The target was desulfoferrodoxin from Clostridia.

Target sequence: MELKFYVCEHCGNMVEMVKSSGVPMMCCGQKMTEIIPGTVDAAREKHVPVYEVNGNAVLVRVGAVEHPMQDVHYIEWIALQTRQGVQRKALKPGEKPEASFALCEGDEVVAAYAYCNLHGLWKA

Starting minibinder sequence: GLAEVIRQLEESLDEENDAVVIEALKEMAEEGVDKIDPRDYRAVYREGRRVAKRKLAERKAAQ

In silico complex, binder last:
């Protein structure tokens, strides 16, 4: 149920593990590091995503208090996990830290994820 | 350069949650830190966190 993300501490490559065999993923001659949500000590109110559902539309904001969107410090992407799949939207500095998603008929939100370039992954 | 990147990082960080990290970044700006590309903002921040963790450990050992 929980999405799993990994990063290479050397080059910064980031991947989502779509299917796991249990074999470690390697990048730059070393194991990629799993990014665990909520493990970096930072302002939760600015990092934990919040979302609202209106009909088949979902708006995810990061967070209850707006996160910075500067070149050195911003939300790189927001992901929405639903029962039927996963959607992800990349953000750029200067944009609002939010993303809108559409649900297909019969779908439901399971979790929202946000990734901060400095403070890591956060989940709601 | 490095000092300017550190200044921008400090401006964006939450002082309540990042106070020791902000202190560490200020020291790095004054002293310089070799082998870190200032364009790698994550690496600069990670070094600040490493220094902050060491400072906190030193404070606890001195109690």
């Amino acid at each position: 149920m929980e999405l799993k993300f990994y990063v290479c501490e050397h080059c910064g490559n980031m991947v989502e593990m779509v299917k796991s065999s249990g074999v470690p993923m390697m990048c730059c001659g070393q194991k990629m590091t799993e990014i665990i949500p909520g493990t970096v000590d930072a302002a939760r109110e600015k990092h934990v995503p919040v979302y609202e559902v209106n009909g088949n539309a979902v708006l995810v904001r990061v967070g209850a208090v707006e996160h910075p969107m500067q070149d050195v410090h911003y939300i790189e992407w927001i992901a929405l996990q639903t029962r039927q799949g996963v959607q992800r939207k990349a953000l750029k500095p200067g944009e609002k830290p939010e993303a809108s998603f559409a649900l297909c008929e019969g779908d439901e939100v399971v979790a929202a994820y946000a990734y901060c370039n400095l403070h890591g992954l956060w989940k709601a | 350069g490095l000092a300017e990147v550190i200044r921008q990082l400090e401006e964006s960080l939450d002082e309540e949650n990042d106070a020791v990290v902000i202190e560490a970044l200020k020291e790095m700006a004054e002293e310089g830190v070799d082998k870190i590309d200032p364009r790698d903002y994550r690496a600069v921040y990670r070094e600040g966190r490493r220094v902050a963790k060491r400072k906190l450990a030193e404070r606890k050992a001195a109690q």

All structures and changes in binding described here were predicted by a computational model, and none was measured.

## Trial 1: Positions 13 and 14

Leu13→Ile + Asp14→Arg was predicted to diminish binding. In the binder's first helix, Leu13 had rested against target His73, whereas isoleucine only grazed His73, Leu118 and His119. In the adjoining loop, arginine lost the faint contact of Asp14 with target Lys46, possibly through charge repulsion. New target contacts from binder Glu15 and Glu16 did not compensate, and neither mutation could be blamed individually.

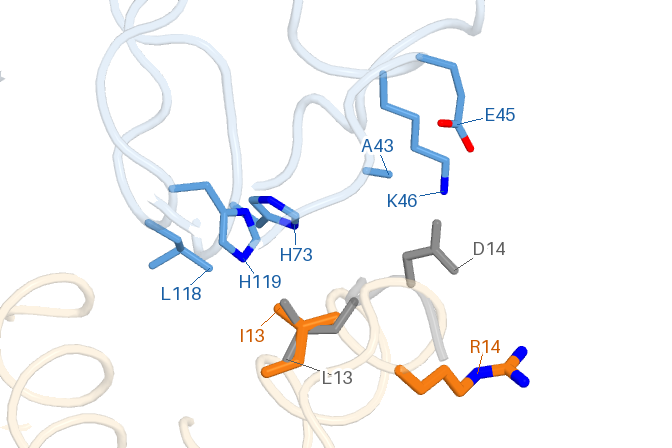
Leu13→Ile + Asp14→Arg near target Lys46, His73, Leu118 and His119, with old side chains in gray, new ones in orange and target residues in blue. Throughout, dashed lines are the polar contacts of just the one model drawn; the discussion ignores those that don't recur across predictions.

## Trial 2: Arginine at 45

With Tyr45→Arg, the modelled interface deteriorated sharply. The tyrosine, in the binder's third helix, had packed against target Leu118 and His119 and hydrogen-bonded to His119. The variant could not be placed reliably on the target, suggesting that a flexible, charged side chain was a poor substitute for the ring.

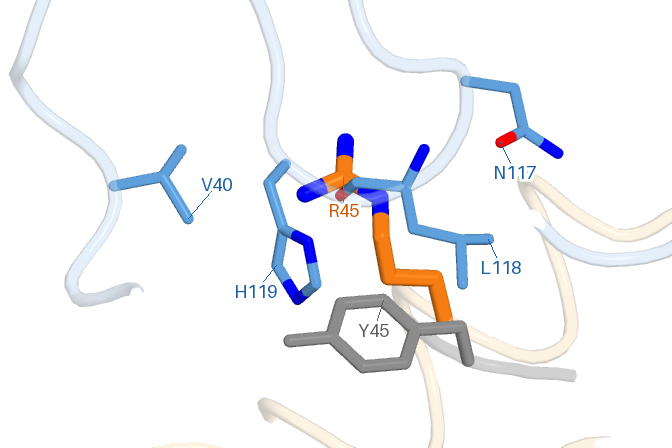
Tyr45→Arg, overlaid on the earlier pose, near target Leu118 and His119.

## Trial 3: Positions 18 and 45

Asp18→Glu + Tyr45→Asn was predicted to diminish binding greatly. Asp18, in the binder's loop, had only brushed target His119, while Tyr45 had engaged it closely. The tyrosine was thus the likelier loss, but no dependable model of the complex emerged to show this.

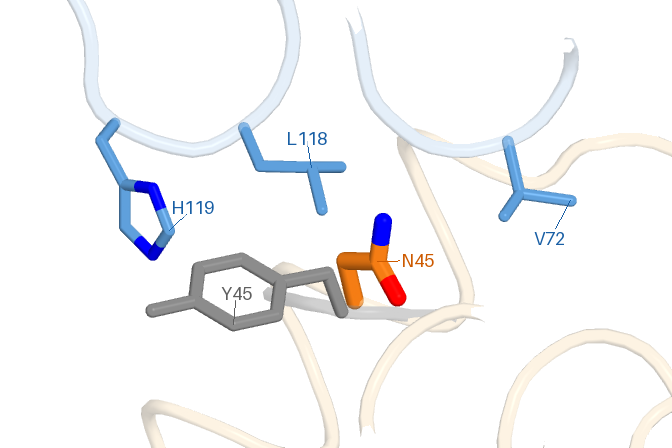
Tyr45→Asn, overlaid on the earlier pose, near target Val72, Leu118 and His119.

## Trial 4: Asparagine at 45

Tyr45→Asn alone also caused the modelled interface to deteriorate severely and left the binder's position uncertain. This mutation was therefore sufficient for a loss like that in the preceding trial. Asparagine can form hydrogen bonds, but it was probably too short and polar to cover target Leu118 and His119.

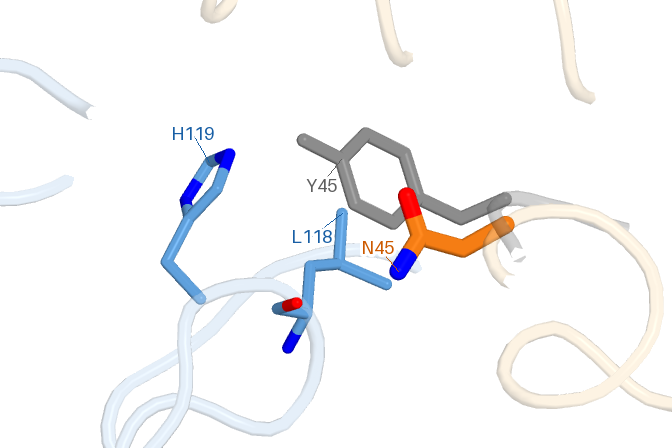
Tyr45→Asn, superimposed on the earlier pose, beside target Leu118 and His119.

## Trial 5: Leucine at 45

Tyr45→Leu was predicted to diminish binding substantially, again without a trustworthy docking arrangement. Leucine is nonpolar but lacks the reach, flat face and hydroxyl of tyrosine. Hydrophobicity alone was apparently insufficient against target Leu118 and His119.

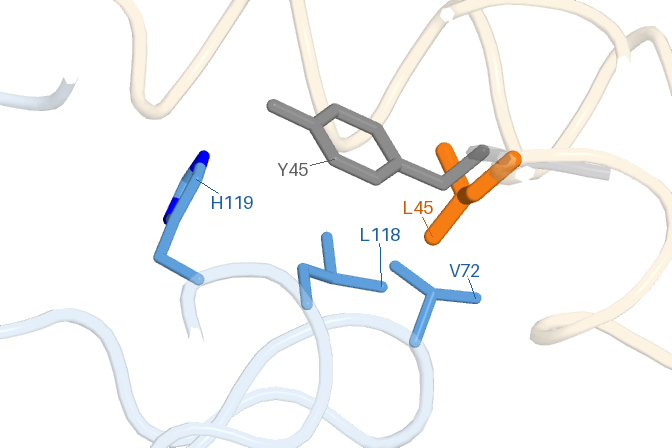
Tyr45→Leu, placed on the earlier pose, with target Val72, Leu118 and His119.

## Trial 6: Phenylalanine at 45

The modelled interface deteriorated with Tyr45→Phe, though less than with the preceding replacements. Phenylalanine preserved the packing on target Leu118 and His119 but lost the hydrogen bond to His119. Since it differs from tyrosine only by the hydroxyl, the comparison suggested that the ring seated the binder and the hydroxyl added a useful polar contact.

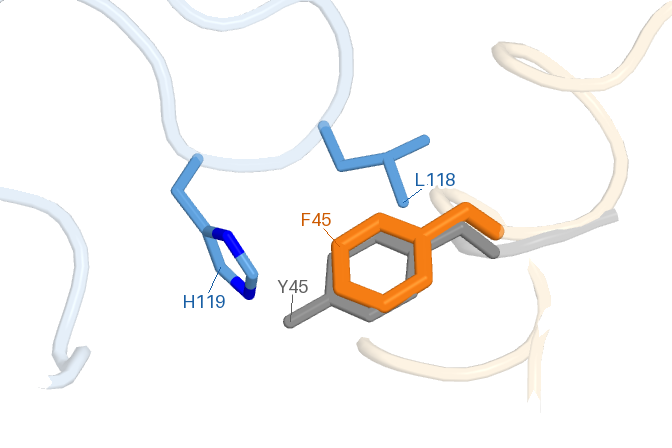
Tyr45→Phe beside target Leu118 and His119.

## Trial 7: Lysine at 45

Tyr45→Lys was predicted to diminish binding steeply, and no credible binding arrangement was found. Like arginine, lysine offered length and a hydrogen-bond donor, but presumably could not reproduce the aromatic packing against target Leu118 and His119.

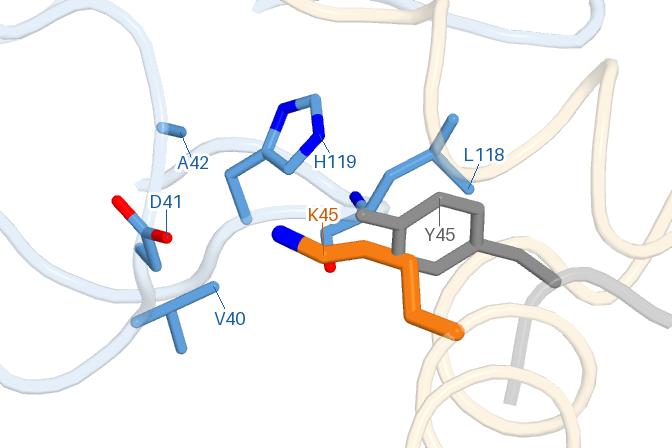
Tyr45→Lys, overlaid on the earlier pose, near target Asp41, Leu118 and His119.

## Trial 8: Position 12

Ser12→Thr left the modelled interface about as good as before, and serine was retained. In the binder's first helix, Ser12 had packed on target His73 and hydrogen-bonded to it through both backbone and side chain. Threonine lost the backbone interaction but kept the others and added packing against target Pro68 and Gln70. These differences may have cancelled out.

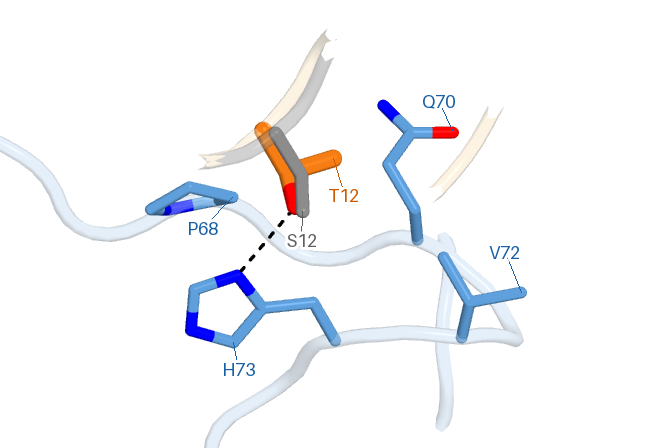
Ser12→Thr among target Pro68, Gln70, Val72 and His73.

## Trial 9: Positions 17 and 41

Under Asn17→Ala + Tyr41→Asn, the modelled interface deteriorated drastically. Binder Asn17, in the loop, had lightly touched target Asp41 and Ala42, while binder Tyr41, in the third helix, had lain against target Asp71 and Val72. The variant had no reliable pose. Removal of the ring was a plausible cause, although the mutations were not tested separately.

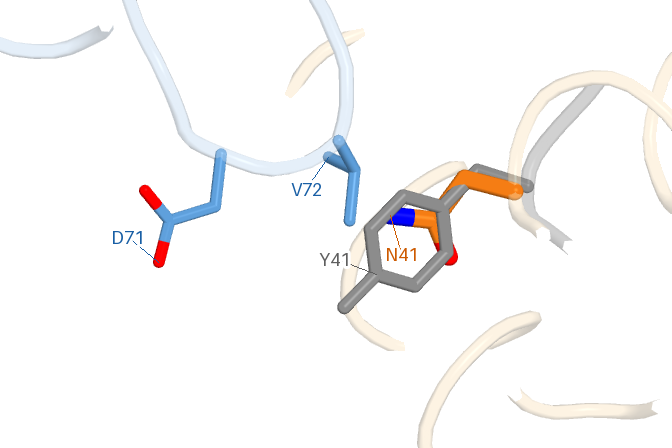
Tyr41→Asn near target Asp71 and Val72.

## Trial 10: Position 9

Leu9→Gly was predicted to diminish binding heavily. From the binder's first helix, the leucine had made nonpolar contacts with target Val72 and Leu118. Glycine removes that surface and also tends to destabilize helices, and either effect could explain why the complex was no longer modelled with confidence.

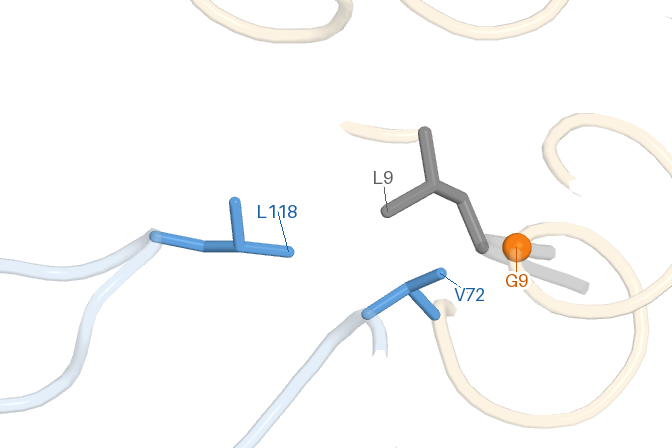
Leu9→Gly beside target Val72 and Leu118.

## Trial 11: Position 15

The modelled interface improved with Glu15→Asp, and this variant replaced the starting sequence as the working design. The glutamate, in the binder's loop, had made no lasting target contact, whereas aspartate hydrogen-bonded to the backbone of target Ala43. Binder Arg46 also gained packing against target Glu9. The shorter side chain may have presented the same charge in a better-defined position.

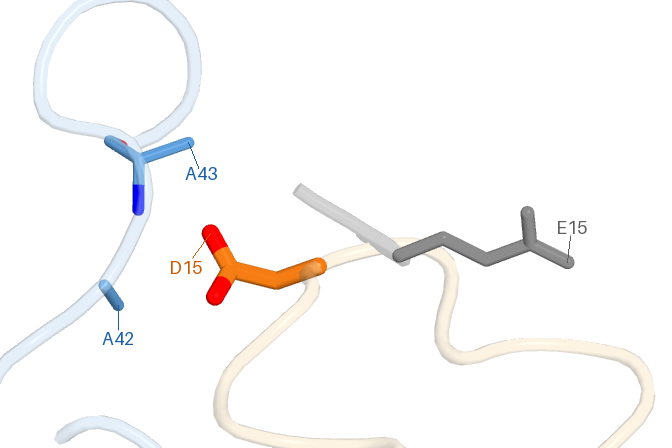
Glu15→Asp near target Ala42 and Ala43.

## Trial 12: Positions 13 and 45

Leu13→Ile + Tyr45→Met was predicted to diminish binding greatly relative to the new working design. Binder residue 13 moved from target His73 to Leu118, and methionine kept the contact with Leu118 but lost all of the tyrosine's interactions with His119. Added contacts from binder Leu9 and Arg49 to Leu118 did not compensate. Disengagement from the histidines may have been responsible, though neither mutation was isolated.

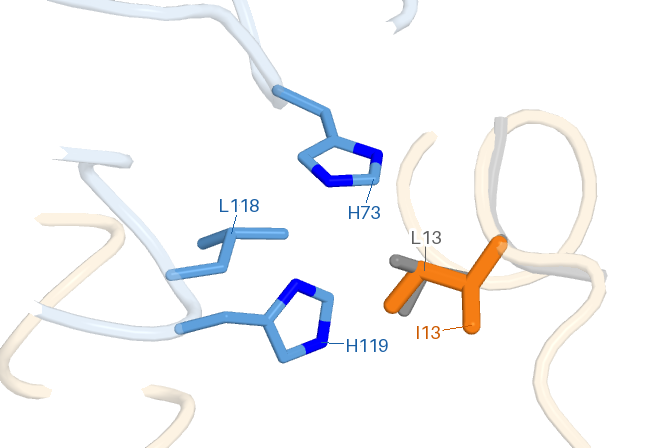
Leu13→Ile near target His73, Leu118 and His119.

## Trial 13: Proline at 17

Asn17→Pro was predicted to boost binding and was carried forward. In the working design, this loop asparagine had both packed on and hydrogen-bonded to target Asp41. Proline kept only the packing, while binder Leu13 gained contact with target Leu118. Because proline restricts the backbone, it may have held the loop in a shape worth more than the lost hydrogen bond.

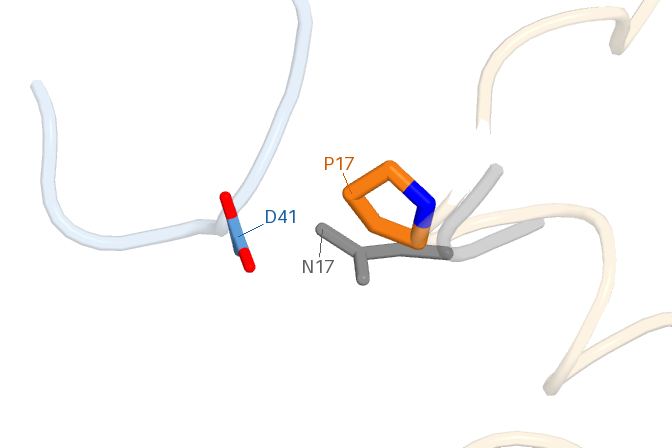
Asn17→Pro beside target Asp41.

## Trial 14: Position 8

Gln8→Arg made no appreciable difference to predicted binding and was not adopted. Both residues packed against target Val72 from the binder's first helix, and arginine added a salt bridge to target Asp71. Exposed ion pairs often contribute little because they compete with water, which may have been the case here.

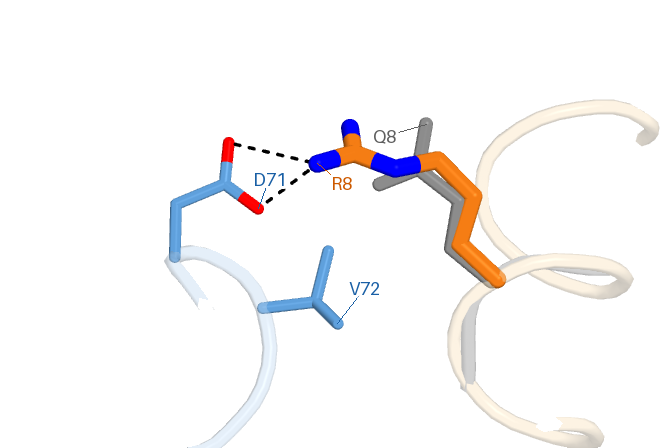
Gln8→Arg beside target Asp71 and Val72.

## Trial 15: Position 42

Arg42→Leu caused the modelled interface to deteriorate. In the working design, this third-helix arginine had packed on target Val7, formed a salt bridge with Glu9 and hydrogen-bonded to Tyr115. Leucine touched only target Leu118, and binder Ser12, Leu13 and Arg46 also lost contacts. The site appeared to need the reach and charged tip of arginine.

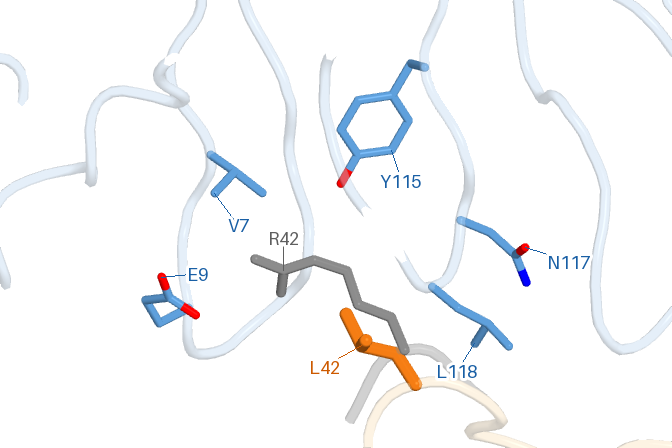
Arg42→Leu among target Val7, Glu9, Tyr115 and Leu118.

## Trial 16: Positions 46 and 56

Arg46→Tyr + Leu56→Glu, both in the binder's third helix, was predicted to boost binding and entered the working design. Arg46 had packed on target Glu9 and formed a salt bridge with it; tyrosine instead packed against target Leu118 and hydrogen-bonded to its backbone. Neither residue at position 56 made steady target contact, so the tyrosine was the likelier contributor, although this was not isolated.

Elsewhere, binder Asp15 took over from Asp14 as the salt-bridge partner of target Lys46. Binder Glu16 gained packing and a hydrogen bond to the backbone at target Ala43, while binder Arg42 lost its packing on target Val7.

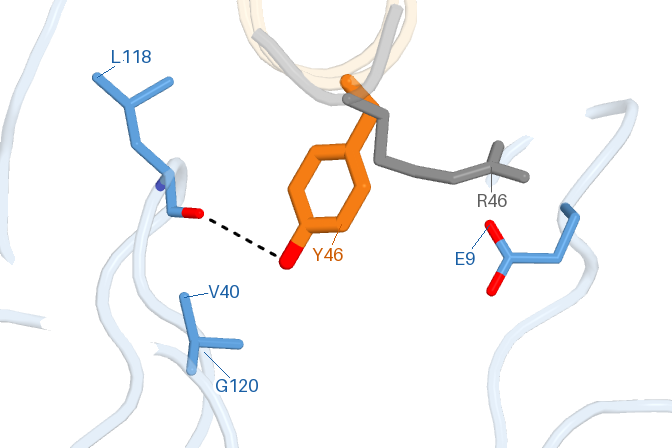
Arg46→Tyr near target Glu9, Val40, Leu118 and Gly120.

## Trial 17: Position 16

With Glu16→Pro, the modelled interface deteriorated sharply. The glutamate had hydrogen-bonded to the backbone of target Ala43 and packed on Ala43 and His119, whereas proline made no stable contact. Binder Asp14 and Asp15 picked up interactions with target Lys46 and Ala43, respectively, but binder Pro17 lost target Ala42 and binder Arg42 lost its bond to target Tyr115. Proline probably both removed an anchor and distorted the loop.

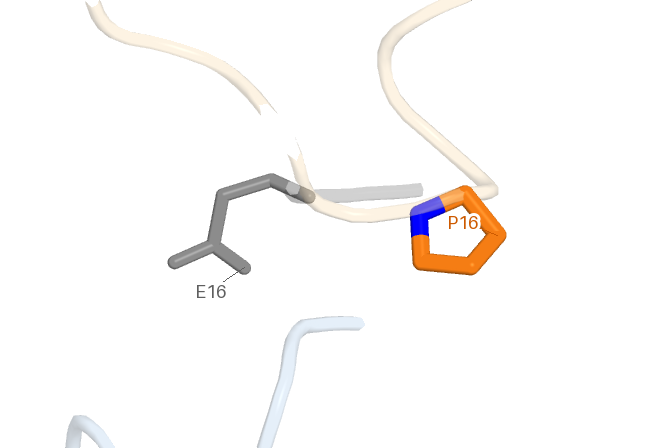
Glu16→Pro, with the old binder overlaid on the new pose and no target residue near enough to draw.

## Trial 18: Position 20

Predicted binding was essentially unchanged by Val20→Pro, so valine remained. Neither residue made persistent contact with the target from this position in the binder's second helix. Proline was perhaps tolerated because the site lay near the start of the helix, where it is least disruptive.

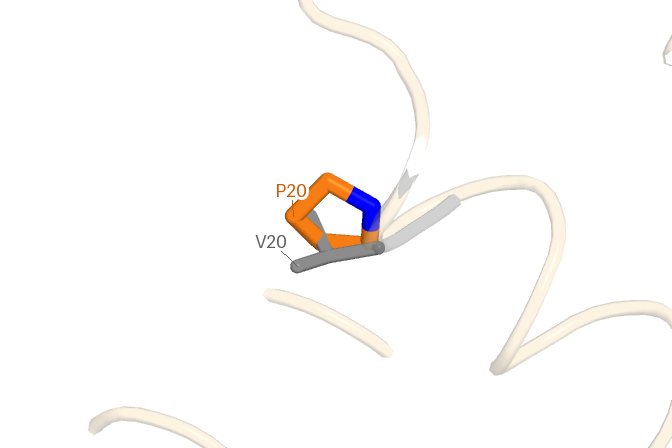
Val20→Pro, with no target residue close enough to draw.

## Trial 19: Positions 16 and 41

Glu16→Pro + Tyr41→Pro was predicted to diminish binding severely. Binder residue 16 again lost its hold on target Ala43 and His119, and binder residue 41 kept target Val72 but lost Asp71. The loop contacts shifted, with binder Asp14 replacing Asp15 at target Lys46 and binder Pro17 leaving target Ala42. Since Glu16→Pro alone had caused a large loss, the cost of replacing Tyr41 remained unknown.

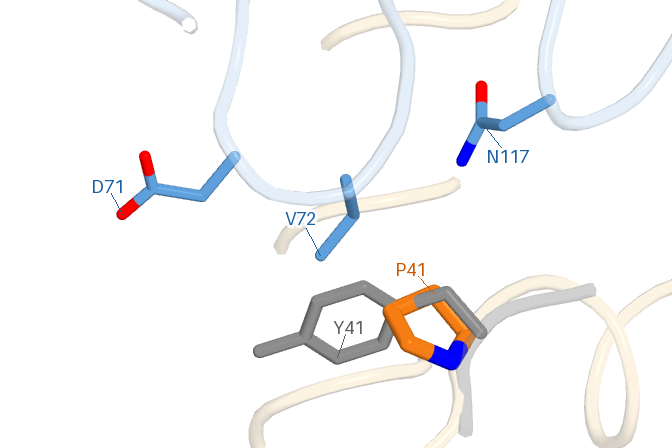
Tyr41→Pro near target Asp71, Val72 and Asn117.

## The final design

The best design overall came from trial 16 and carried Glu15→Asp + Asn17→Pro + Arg46→Tyr + Leu56→Glu. Its interface was modelled with confidence, and its predicted binding was far better than that of the starting design.

Final sequence: GLAEVIRQLEESLDDEPDAVVIEALKEMAEEGVDKIDPRDYRAVYYEGRRVAKRKEAERKAAQ

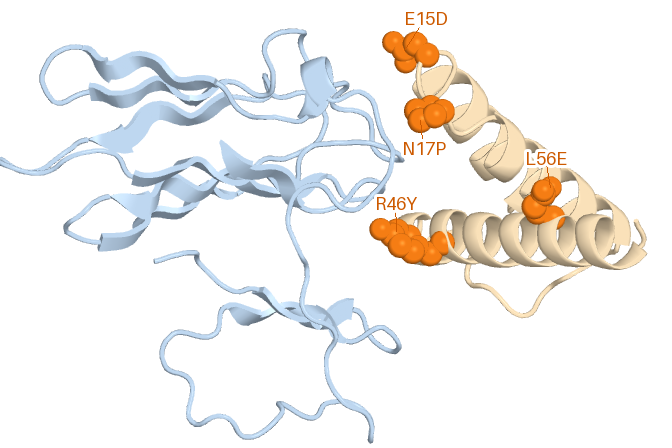
The final complex, with the target in pale blue, the binder in pale orange and side chains that differ from the start as orange spheres.

The predictions favored a binder that covered target Leu118 and His119 with aromatic residues from its third helix. Tyr45 was the clearest requirement, with both its ring and its hydroxyl appearing to matter. Tyr46 added packing and a hydrogen bond at Leu118, although it was tested only alongside Glu56. Binder position 42 favored a long, positive arginine reaching target Glu9 and Tyr115.

Around target Val72 and His73, the favored design placed nonpolar leucines at binder positions 9 and 13, a small hydroxyl-bearing residue at 12 and tyrosine at 41, though positions 13 and 41 were never varied alone. In the binder's loop, the predictions favored acidic Asp15 and Glu16, facing target Lys46 and Ala43, followed by a rigid Pro17 against target Asp41 and Ala42. Binder Asp18 hydrogen-bonded to target His119 in the final model.

Arginine at binder position 8 and proline at 20 brought no predicted advantage. The changes to avoid were replacing Tyr45, especially with a non-aromatic residue, and introducing glycine at 9, leucine at 42 or proline at 16.